A nanobody against a Pseudonocardiaceae cellulose-binding domain

An exposed tryptophan, with its broad, flat indole ring, lay in the middle of the site that this nanobody was designed to cover. The target was a cellulose binding domain-containing protein from Pseudonocardiaceae, possibly just one domain of it. All structures and binding effects described here were inferred by computation, and none was observed in an experiment.

Target sequence: MATARVTSSWQGGFQADVTVTNTGTARLNGWTVTWAKSGDQTINSLWNGRLTQTGTSVSVDDVGWNGTLAPGASGSFGYTASGATSTPELTCRVR

Starting nanobody: QVQLQESGGGLVQPGGSLRLSCAASGDTSSIVNRGWYRQSPGKQRELVATIMNDGNTGHVYSVKGRFTISRENAKNAWYLQMNSLKPEDTGVYYCHAIFRSMSHSWGQGTQVTVSS

Residues are numbered sequentially along each chain, without an antibody numbering scheme, and every mutation was in the binder. The tryptophan was target W47, on a strand, and the binder surrounded it with V32 and N33 from CDR1 and I98 and M102 from CDR3. CDR2 lay against target N44 and S45, while framework residues covered a second tryptophan, target W10.

Relative to the starting design, M102L was predicted to weaken the association greatly. The methionine had lain against target D17, W47, S76 and F77, whereas the leucine variant could not be placed with confidence. A flexible, unbranched chain may have fitted this surface better than a branched one.

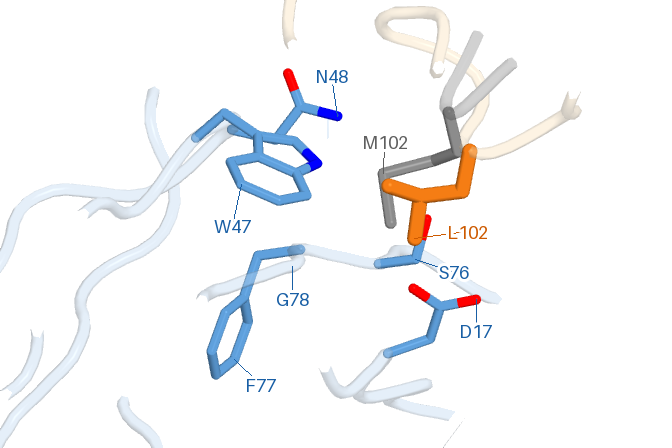
M102L near target D17, W47, S76 and F77, with the old side chain in gray, the new in orange and target residues in blue. Each close-up shows one of several predicted models, with close polar atoms joined by dashes; a bond that most other predictions lack is treated as absent in the text.

H59F, in CDR2, made predicted binding weaker. The histidine had only grazed target N44, and the variant had no reliable pose. So marginal a contact did not explain the loss.

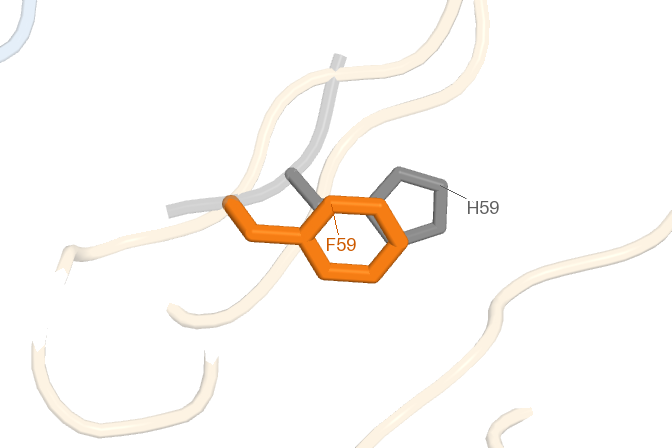
H59F, with no target residue close enough to draw.

V32I+N33L+S101G was expected to lower affinity sharply. Binder V32 and N33 had both rested on target W47, while S101 had no lasting contact. No dependable pose emerged. Larger branched side chains might have crowded the indole, or glycine might have loosened CDR3.

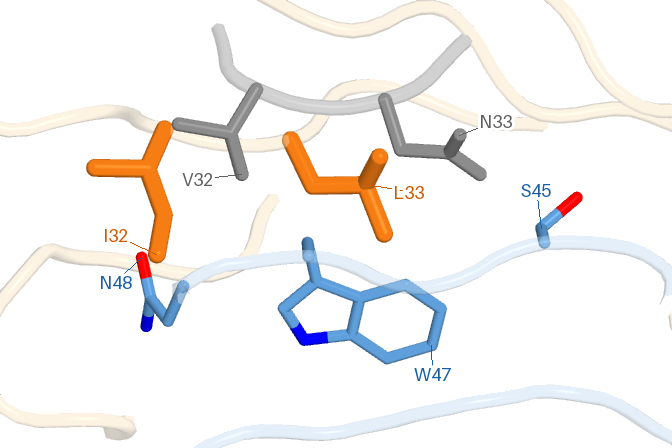
V32I and N33L near target S45, W47 and N48.

Judged against the starting design, the N33M+M52L+I98V variant had a firmer predicted hold, and it became the best design so far. Binder M33 and V98 still met target W47, and L52 brushed S45, L46 and W47 where methionine had pressed on S45. Binder Y37 gained contact with target S8 and a hydrogen bond to Q15, and binder T50 bonded to target S45, though some packing on target W10 and N44 was lost. The binder seemed to have resettled, with no single mutation clearly responsible.

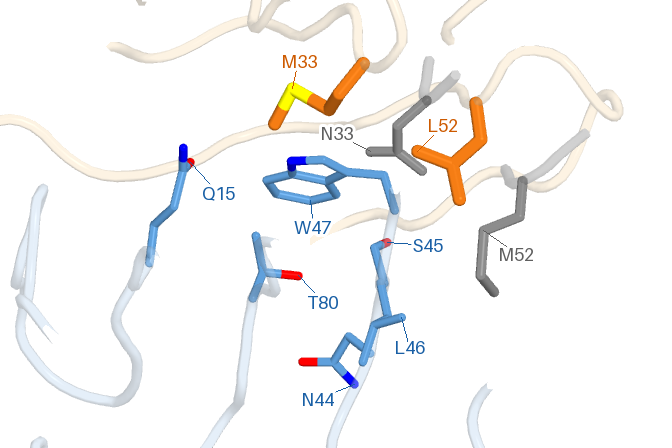
M52L and N33M near target S45, L46 and W47.

Relative to that design, G58N strengthened the predicted association and was carried forward. Glycine had made no stable contact, but asparagine reached target N44. A neutral polar side chain plausibly suited this polar edge of the site, although the contact was packing rather than a hydrogen bond.

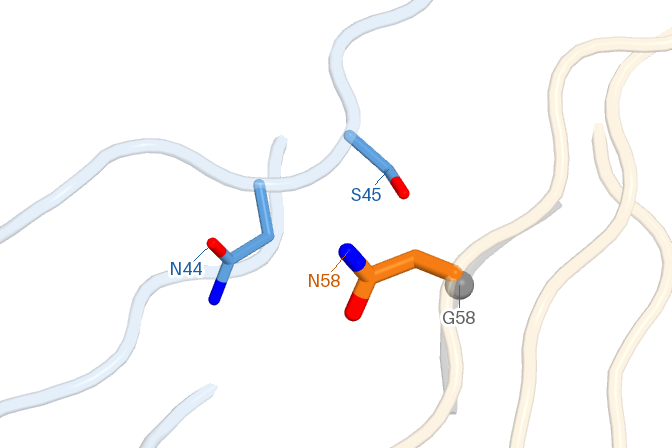
G58N near target N44 and S45.

M33E+T50K+N58D made modelled binding much weaker and left the pose uncertain. It put charges where the binder had touched target W47, S45 and N44, respectively. Burying a charge costs the water around it, and these neutral residues offered no opposite charge in return, a likely reason for the loss.

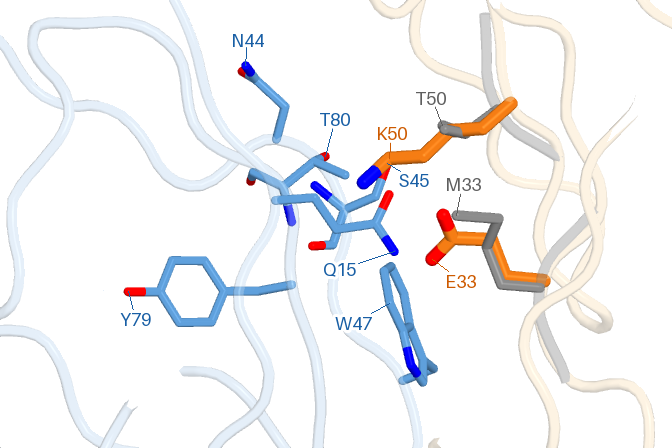
M33E and T50K laid onto the earlier design's pose, near target N44, S45 and W47.

V32A was expected to leave affinity about the same, and it was not kept. Alanine still touched target W47, suggesting that valine's extra methyl groups contributed little. Binder L52 settled against that ring as M102 left it.

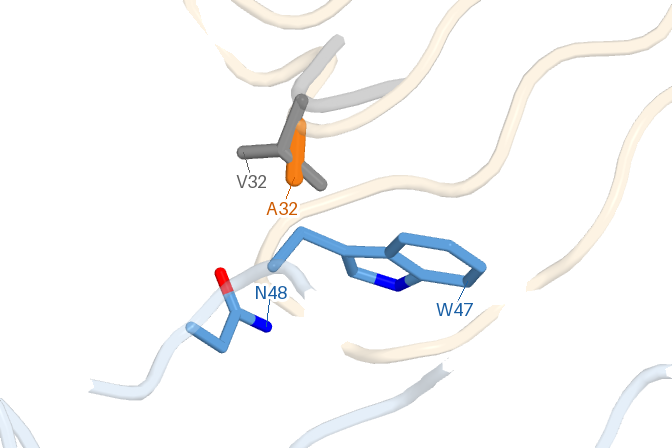
V32A near target W47 and N48.

Against the best design so far, the computed hold of T50Y+H96T+H104K was far looser, with no trustworthy pose. All three original side chains had made hydrogen bonds in that design: binder T50 to target S45, H96 to Q15, and H104 to D17, with H104 also resting on target T7. Such bonds depend on reach and direction, which the replacements probably failed to match despite being polar.

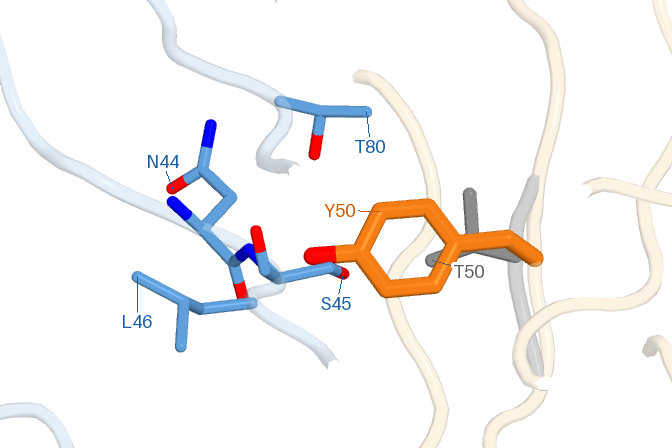
T50Y laid onto the earlier design's pose, near target N44, S45 and L46.

S103A did not appreciably alter the predicted association and was set aside. Neither serine nor alanine made a persistent contact with the target, so the hydroxyl appeared dispensable.

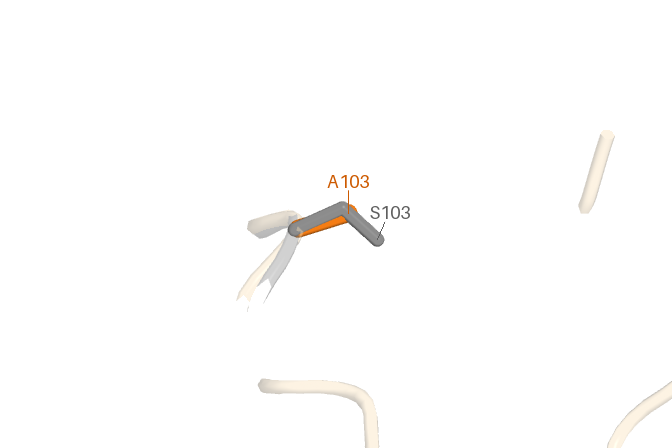
S103A, with no target residue near enough to show.

L52W made predicted binding much weaker. Leucine had lightly touched target S45, L46 and W47, and with tryptophan the binder had no convincing placement. A light contact need not mean spare room, and the rigid indole was probably too large.

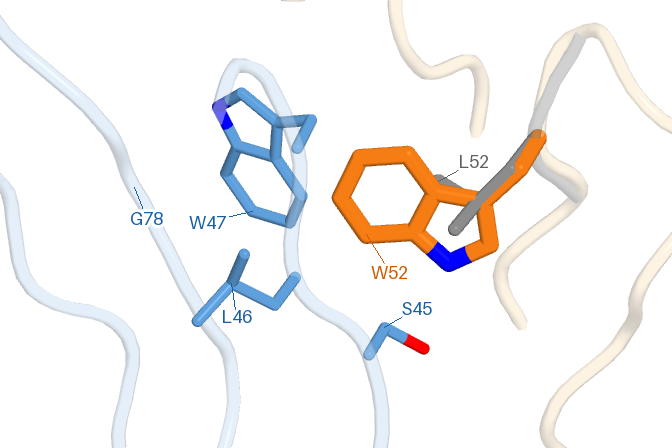
L52W laid onto the earlier design's pose, near target S45, L46 and W47.

V32A+F99R+R100F was expected to raise affinity, and it became the best design so far. Binder A32 stayed on target W47, while M102 again left it. R99 lost phenylalanine's faint contact with target N48. Like the arginine before it, F100 made a backbone hydrogen bond to target N48 and lay against W65, a loop tryptophan that might favor an aromatic partner. V32A alone had changed little, which pointed toward the CDR3 pair without separating its members.

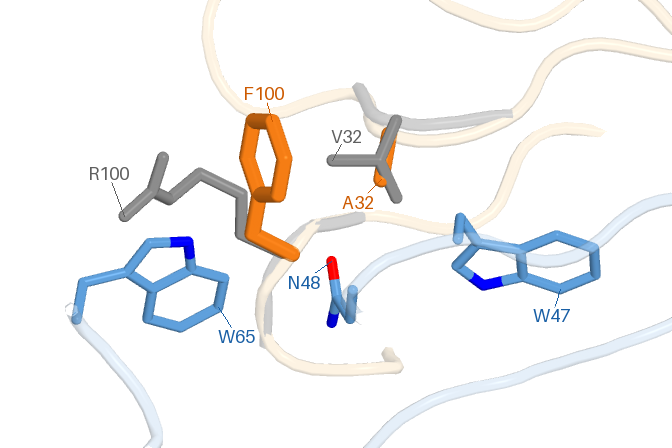
R100F and V32A near target W47, N48 and W65.

Judged against this new design, the V98I variant had a looser predicted hold. Both side chains packed against target W47, so the contacts did not explain the difference. Isoleucine's extra carbon may have fitted less comfortably beside the ring.

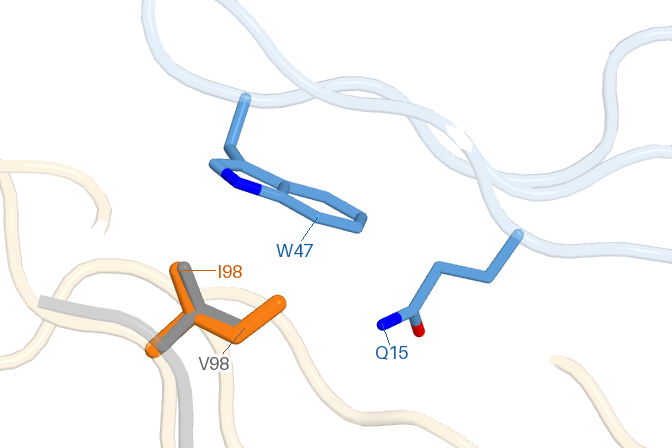
V98I near target Q15 and W47.

Relative to the best design so far, L52D+G55D+N58G greatly weakened the predicted association. Binder L52 had by now settled on target W47, and aspartate gave up that contact. G58 only skimmed target N44, and position 55 stayed out of contact. Binder T50 and H96 lost their hydrogen bonds and Y37 left target S8. New packing on target S45 and W47 evidently did not compensate.

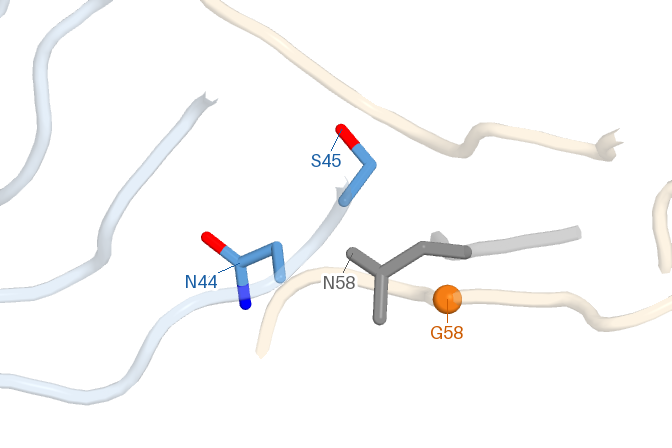
N58G near target N44 and S45.

L52Q made computed binding far weaker. Glutamine traded leucine's packing on target W47 for a hydrogen bond to the backbone of target L46. Binder M33 and T50 gained packing on target S45 and M102 on W47, but Y37, H96 and H104 lost contacts with target S8, Q15 and T7, respectively. The new bond apparently could not replace a well-fitted nonpolar contact.

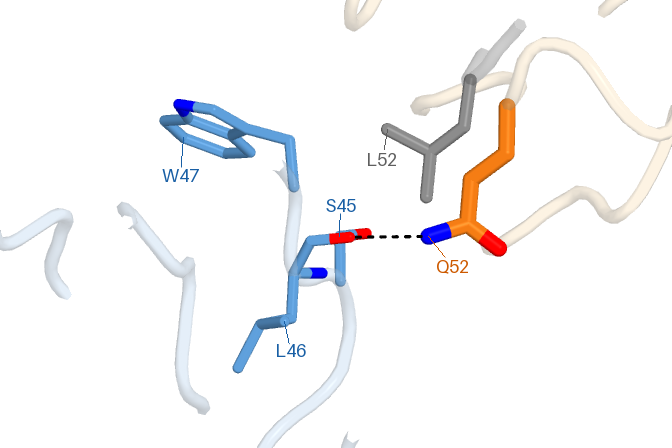
L52Q near target S45, L46 and W47.

F100I+M102A+H104T was expected to reduce affinity greatly. Binder I100 still touched target W65 but lacked the backbone bond to N48. A102 scarcely reached target D17 and S76 and missed F77, while T104 lost both T7 and the hydrogen bond to D17. The smaller side chains seemed to leave CDR3 poorly anchored.

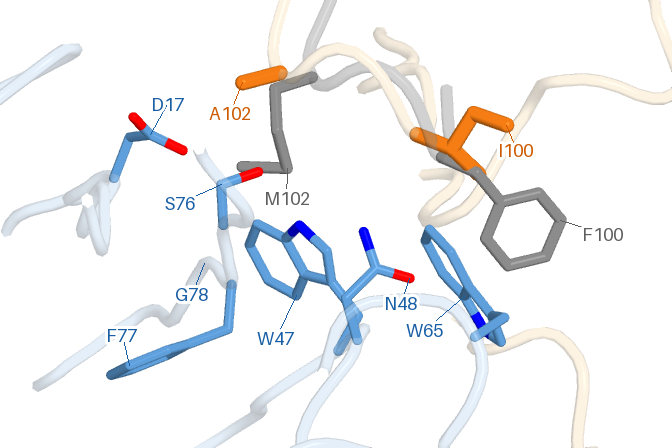
M102A and F100I near target D17, N48, W65, S76 and F77.

Compared with the best design so far, T50F+L52Y+F100W had a much looser predicted hold and no reliable pose. It removed the binder hydroxyl that had bonded to target S45 and enlarged the side chains facing target W47 and W65. Crowding was plausible, as with L52W, but the mutations could not be judged separately.

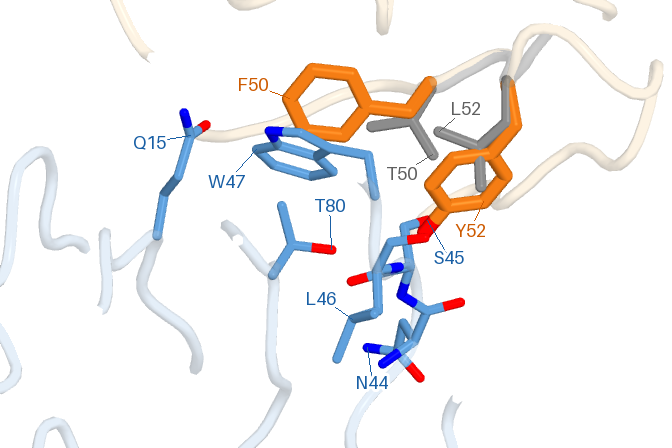
T50F and L52Y laid onto the earlier design's pose, near target S45, L46 and W47.

F100Y left the predicted association essentially unchanged and was not adopted. Tyrosine kept both the backbone bond to target N48 and the packing on W65, so its hydroxyl appeared to add little.

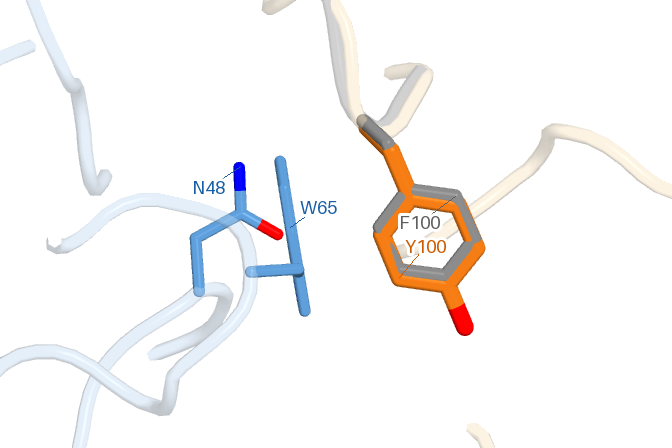
F100Y near target N48 and W65.

L52A+V98I+F100R made modelled binding much weaker. Binder I98 and R100 kept their predecessors' contacts, but A52 no longer reached target W47. Binder T50 and H96 lost their hydrogen bonds and Y37 left target S8, although M102 regained target W47 and H104 bonded to Q15. Similar losses had followed L52D and L52Q, hinting that leucine helped seat the wider interface, though V98I had also been unfavorable alone.

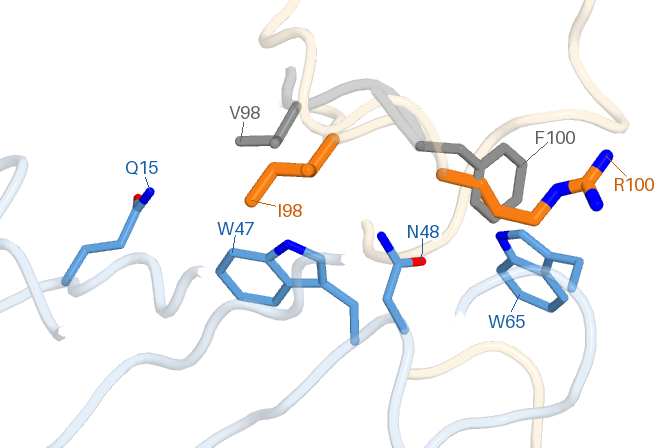
F100R and V98I near target Q15, W47, N48 and W65.

M33L+V98L+F100L was expected to lower affinity steeply, and its pose was uncertain. The original side chains had met target W47 at positions 33 and 98 and target W65 at position 100. All three remained nonpolar, so shape probably mattered as well as hydrophobicity.

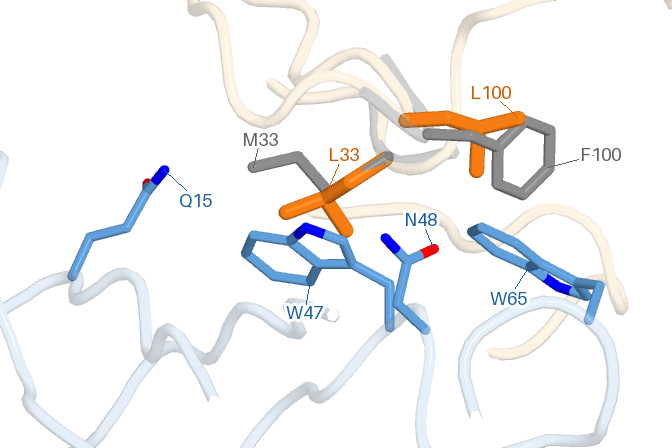
F100L and M33L laid onto the earlier design's pose, near target W47, N48 and W65.

The best design overall carried V32A+N33M+M52L+G58N+I98V+F99R+R100F. It was predicted to bind far better than the starting nanobody, with moderate confidence in its modelled interface.

Final nanobody: QVQLQESGGGLVQPGGSLRLSCAASGDTSSIAMRGWYRQSPGKQRELVATILNDGNTNHVYSVKGRFTISRENAKNAWYLQMNSLKPEDTGVYYCHAVRFSMSHSWGQGTQVTVSS

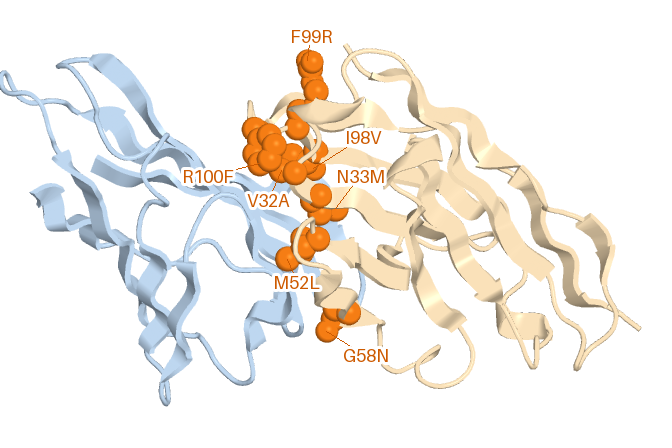
The whole final complex, with the target in pale blue, the binder in pale orange and side chains differing from the start as orange spheres.

The predictions favored a closely fitted nonpolar rim around target W47: alanine or valine at binder position 32, methionine at 33, leucine at 52 and valine at 98. Target W65 was suited by phenylalanine or tyrosine at binder position 100, with a backbone bond to target N48. Binder M102 was favored across target D17, S76 and F77. Framework Y37, E46 and L47 covered target W10, but were never varied.

Around this core, the predictions favored keeping polar partners: binder T50 for target S45, N58 for N44, Y37 and H96 for Q15, and H104 for D17. Of these, only N58 was tested alone. They disfavored bulky, polar or very small replacements for binder L52, leucine at 102, isoleucine at 98 and phenylalanine at 59. On the weaker evidence of combined mutations, they also argued against aromatic rings at binder position 50, leucine at 33, and charges facing target N44, S45 and W47.